Engineer: The target is an XRE family transcriptional regulator from Actinomycetota, possibly just one domain. Its site combines a strand with nearby helices and loops, and our minibinder has 76 residues.

Target: MAGHGLVERARRAAGLTQDELARRANTSRPTLSAYENGRKSPSLETVERLLGEAGFDVAAVPRVEFVDVPGARGRVYRVPTSLPRLPVAEALATVTLPVELNWSSPGQEFRLADRVERARLYEIVLREGRSEDVLRYIDGALLVDLWPELVVPRDVRAAWQSVVDELTADA

Starting binder: MIAIRRPDSLEEFLELLRELLDDFERSHYDEGVDPDEYEALLRRFRSLRTREEAEEFYNELREIMIEASRRRRRRR

Analyst: Every structure and outcome here comes from a prediction model, with nothing measured in a lab.

Engineer: Take R6→K, E55→Q and R70→A. Binder R6 salt-bridges target D57, while E55 and R70 hydrogen-bond to the target's backbone. How does this design stack up against the start, our incumbent?

Analyst: Far behind in predicted binding, with no reliable pose. Losing those polar contacts may matter, but no single replacement can be blamed.

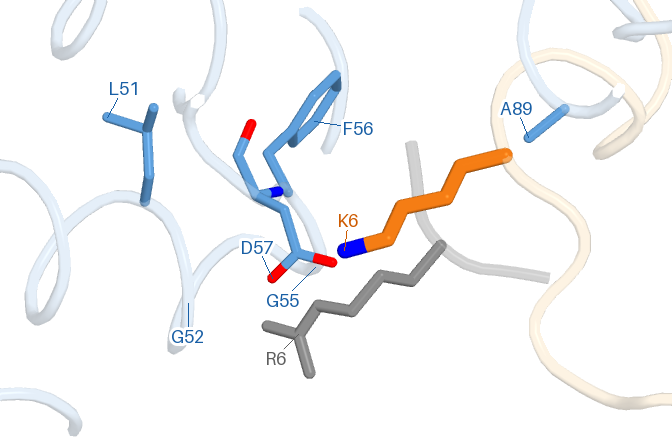
R6→K overlaid on the earlier pose near target G55, F56 and D57, with the old side chain gray, the new orange and target residues blue. Only one of the repeated predictions is pictured each time, with dashes for its possible hydrogen bonds; the discussion ignores those that don't recur across predictions.

Engineer: I4→V, R5→I and R62→Y: keep or toss? Binder I4 touches target A59 and P87, R5 meets target F56 and E90, and R62 salt-bridges target D139.

Analyst: Toss; predicted binding worsens sharply. Binder V4 keeps target P87, I5 loses target E90, and Y62 loses target D139. Which change hurts is unclear.

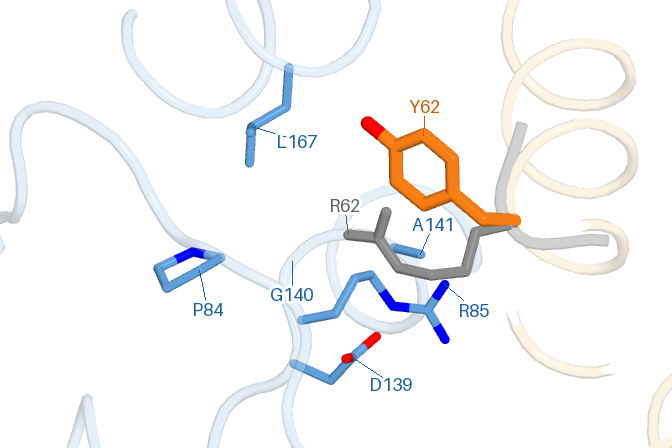
R62→Y beside target R85, D139 and A141.

Engineer: Do M1→Y, H28→K and R70→T favour binding? Binder M1 touches target V58, H28 hydrogen-bonds to target D145, and R70 to the backbone of target L167 and A169.

Analyst: They strongly disfavour it in the prediction, leaving the placement uncertain. Threonine may lack arginine's reach, though that replacement isn't isolated.

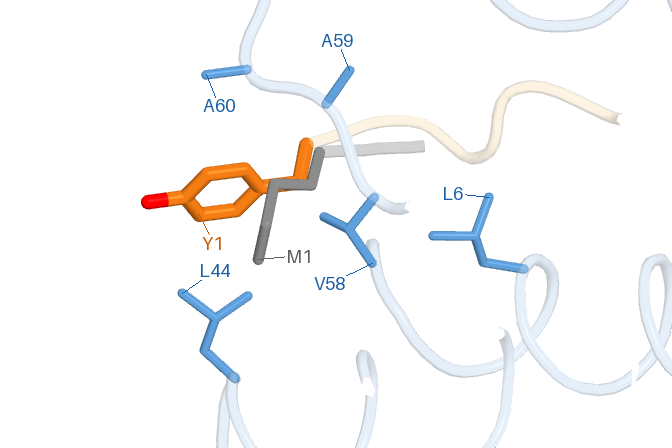
M1→Y near target L6, L44 and V58.

Engineer: How do I4→V, D23→S and M65→I compare? Binder I4 pairs with target D57's backbone, D23 touches target R115 near D114, and M65 rests on target L142 and D145.

Analyst: Ahead in predicted binding, so all three enter the incumbent. Binder V4 keeps its pairing and touches target E90, S23 grazes target R115, and I65 retains target D145. Binder R5 gains a salt bridge to target E90. That bridge, or relief of repulsion from target D114, may help.

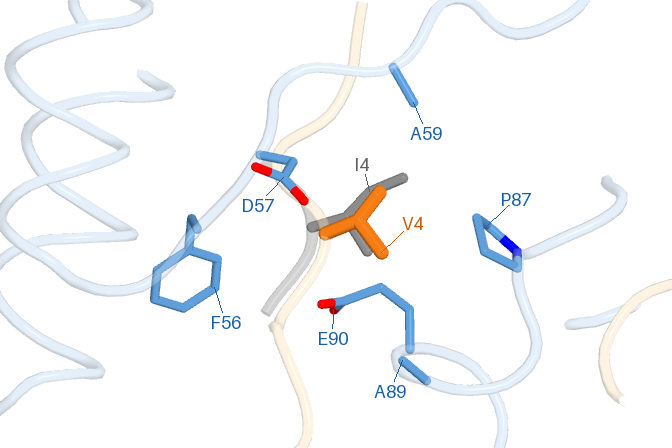
I4→V among target D57, P87 and E90.

Engineer: Keep or toss I2→Q, V4→S and Y58→W? Binder I2 and V4 pair with the target's strand, and Y58 hydrogen-bonds to target D139.

Analyst: Either; predicted binding is about the same, so the incumbent stays. Binder Q2 and S4 leave that strand, while W58 hydrogen-bonds to target L86's backbone and packs more broadly. The larger ring may offset the lost pairing.

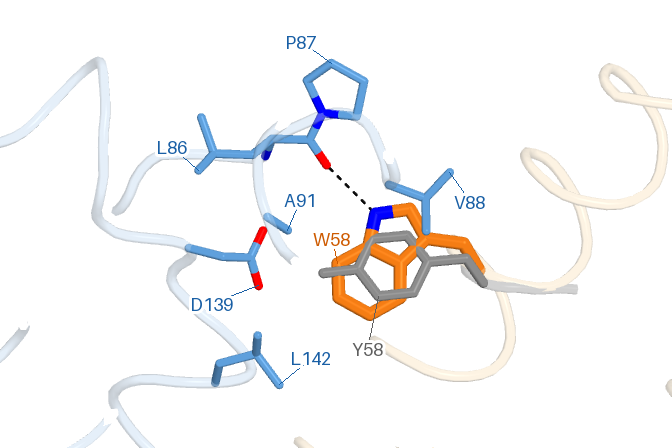
Y58→W among target L86, V88 and D139.

Engineer: Do A3→V, V4→S and E19→W help or hinder? Binder A3 touches target L51 and F56, V4 touches target P87 and E90, and E19 salt-bridges target R111.

Analyst: They hinder predicted binding. Binder V3 adds target L6, S4 keeps its contacts, and W19 lies on target A113 and D114 without the bridge. Binder L17 and L20 lose hydrophobic contacts, perhaps because tryptophan disturbs their helix.

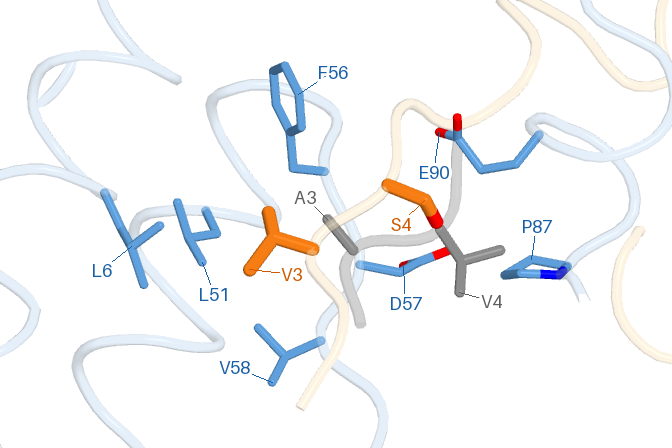
V4→S and A3→V near target L6, F56 and P87.

Engineer: Where do I2→M, V4→I and R62→P stand against the incumbent? Binder I2 and V4 pair with target A59 and D57, and R62 bridges to target D139.

Analyst: Far behind in modelled binding. The pose shifts, taking binder M2 to target P98 and I4 to target V95. Binder P62 still touches target R85 and A141, but proline lacks a backbone NH and may distort its helix.

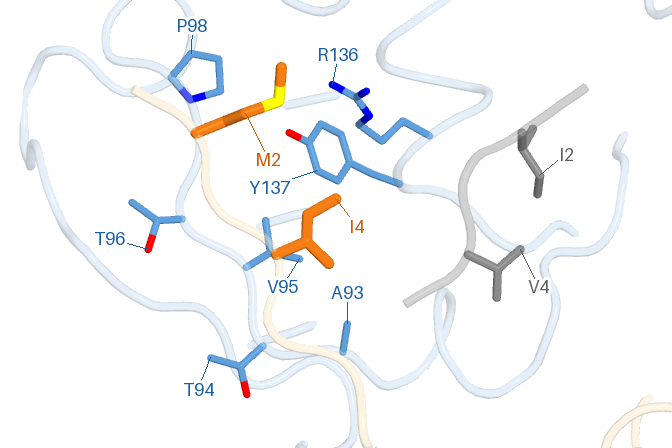
V4→I and I2→M near target V95, P98 and R136, with the old binder overlaid on the new pose.

Engineer: H28→P, Y58→K and R72→W: keep or toss? Binder H28 and R72 bond to target D145, and Y58 lies against target V88 and A91.

Analyst: Toss; expected binding falls steeply, and no dependable pose emerges. Losing both aromatic packing and polar bonds could explain it.

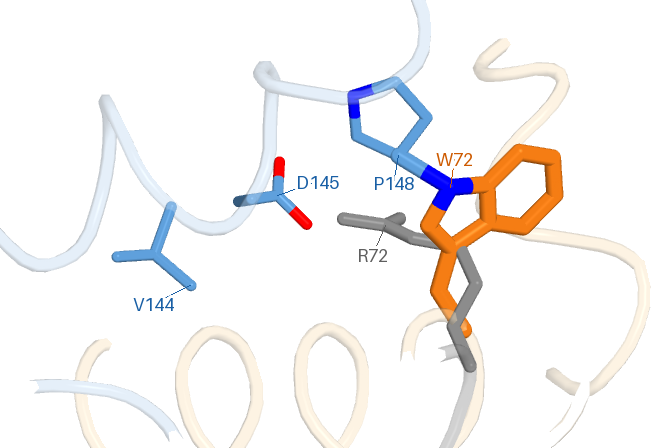
R72→W beside target V144, D145 and P148.

Engineer: Do A3→S, L20→I and S27→G favour binding? Binder A3 meets target L51 and F56, L20 meets target L92 and L142, and S27 hydrogen-bonds to target R115.

Analyst: They are predicted to disfavour it heavily. The new contacts are uncertain, but serine may suit that greasy patch poorly, and glycine has no hydroxyl to offer.

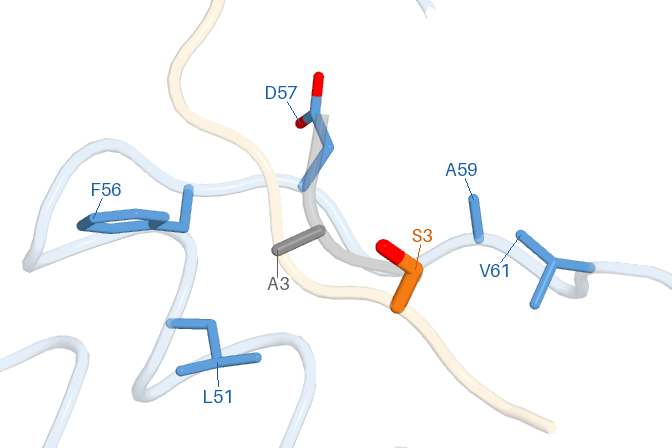
A3→S near target L51 and F56.

Engineer: How does a design with M1→S, E19→M and Y58→K stack up? Binder M1 touches target L6, L44 and V58, E19 bridges to target R111, and Y58 contacts target V88, A91 and D139.

Analyst: Far behind on computed binding, without a trustworthy placement. Lysine again replaces the ring at binder position 58, which casts suspicion on it without isolating it.

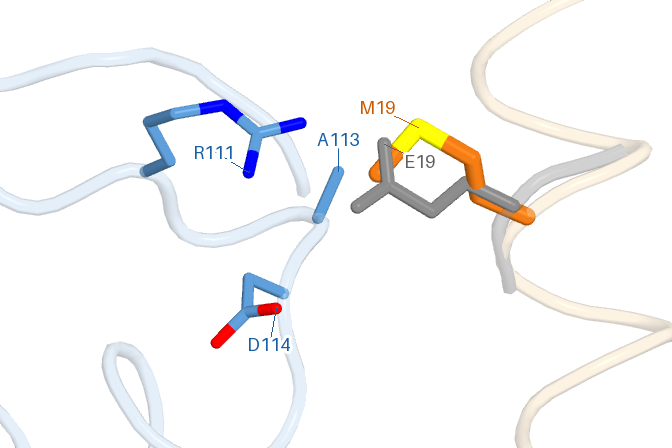
E19→M overlaid on the earlier pose near target R111, A113 and D114.

Engineer: Keep or toss A3→E, I65→Q and I66→Q? Binder A3 sits against target L51 and F56, I65 against target D145, and I66 against target A141 and L167.

Analyst: Toss; predicted binding is much worse and the pose unresolved. Putting charged or polar groups against nonpolar patches plausibly costs too much lost hydration.

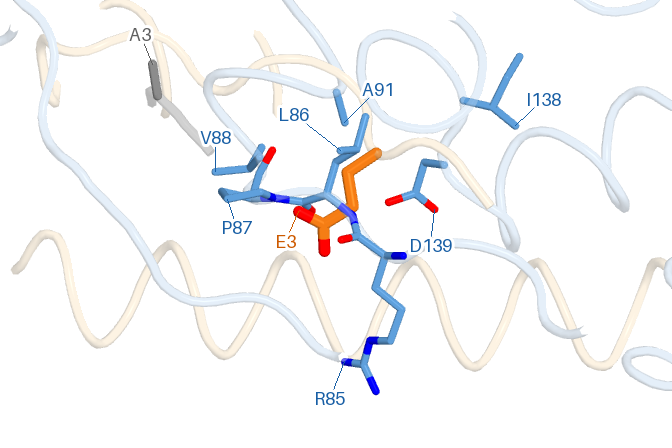
A3→E overlaid on the earlier pose, with target P87, V88 and A91.

Engineer: Do R5→Y, R6→P and R62→D favour binding or disfavour it? These binder arginines salt-bridge target E90, D57 and D139, respectively.

Analyst: They greatly disfavour it, by prediction. Binder Y5 touches target P87, P6 only brushes target F56, and D62 bridges to target R85 while nearing the like charge of target D139. Binder I2 loses its backbone pairing, so proline may be disrupting the strand.

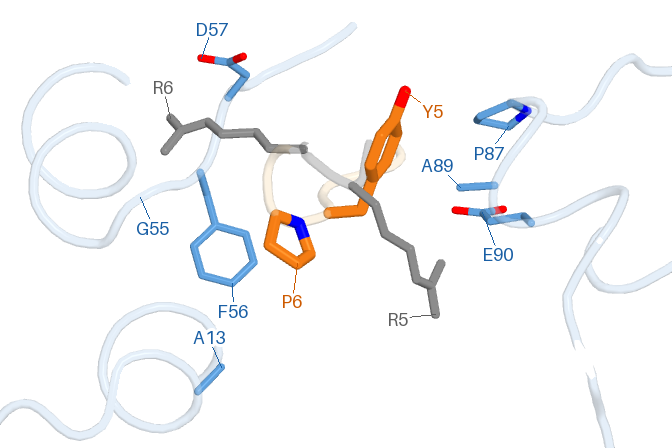
R5→Y and R6→P near target F56, D57 and P87.

Engineer: How do R5→Y, P7→R and F13→A compare with the incumbent? Binder R5 contacts target F56, E90 and A93, P7 touches target A89, and F13 touches target V88.

Analyst: Ahead in predicted binding, making this design the incumbent. The strand pairing slips by one residue. Binder Y5 now pairs with target D57 and lies against target A59, V61, P87 and E90. Binder R7 salt-bridges target D57 and bonds to target G52 and G55, M1 pairs with target V61, and A13 hardly reaches target V88. Removing proline may permit longer pairing, though the replacements share the credit.

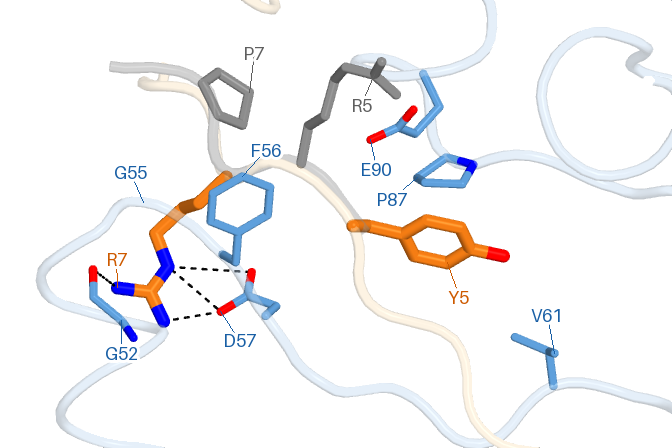
R5→Y and P7→R near target G55, D57 and V61, with the old binder overlaid on the new pose.

Engineer: E55→R, R62→F and E63→A: keep or toss? Binder E55 hydrogen-bonds to target V88's backbone, R62 bridges to target D139, and E63 grazes target R85.

Analyst: Toss; modelled binding worsens. Binder R55 and A63 make no lasting contact, F62 lies on target R85, A141 and L142, and Y58 loses its bond to target D139. Arginine probably cannot replace glutamate as a hydrogen-bond acceptor, which may contribute.

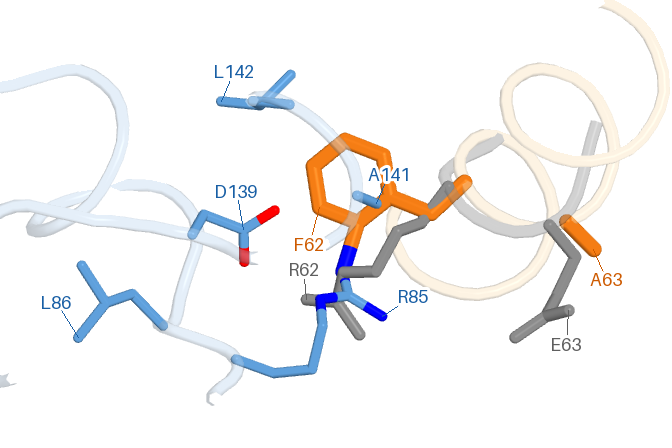
R62→F and E63→A near target R85, D139 and L142.

Engineer: Do E19→L, D30→P and R62→E favour binding? Binder E19 bridges to target R111, R62 bridges to target D139, and D30 has no stable contact.

Analyst: They seem neither to favour nor disfavour predicted binding, so the incumbent stays. Binder L19 touches target A113, P30 remains uninvolved, and E62 bridges to target R85. With both charges nearby on the target, one bridge may substitute for another.

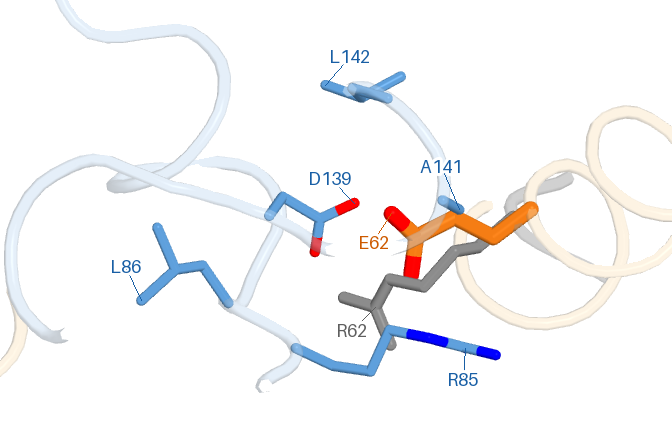
R62→E beside target R85, D139 and A141.

Engineer: Which design is best overall?

Analyst: The predictions favour the incumbent, which carries I4→V, R5→Y, P7→R, F13→A, D23→S and M65→I.

Final binder: MIAVYRRDSLEEALELLRELLDSFERSHYDEGVDPDEYEALLRRFRSLRTREEAEEFYNELREIIIEASRRRRRRR

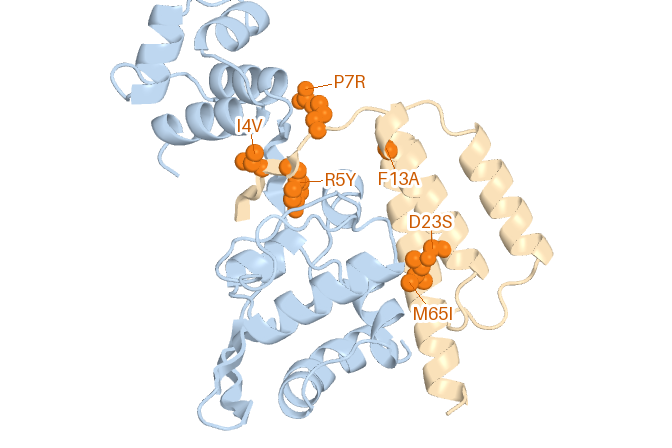
The final complex, with the target pale blue, the binder pale orange and side chains changed from the start as orange spheres.

Engineer: What does this target want from a binder?

Analyst: The predictions favour a strand paired through binder M1, A3, Y5 and R7, with nonpolar V4 against target F56, an aromatic ring at binder position 5 and an arginine reaching target D57. On the helices, they favour hydrophobic binder L16, L17, L20 and I66 against target V88, L92, A141 and L167, an acceptor at binder position 55, a hydrogen-bonding aromatic at 58 and a small neutral residue at 23. Binder R70, R72, R73 and R74 meet the target's backbone and acidic groups, while position 62 appears to tolerate arginine or glutamate.

Designs fare worse in predicted binding with proline in the paired strand or contacting helix, lysine at binder position 58, or polar groups on nonpolar patches. Because the replacements come in groups, each preference remains an inference.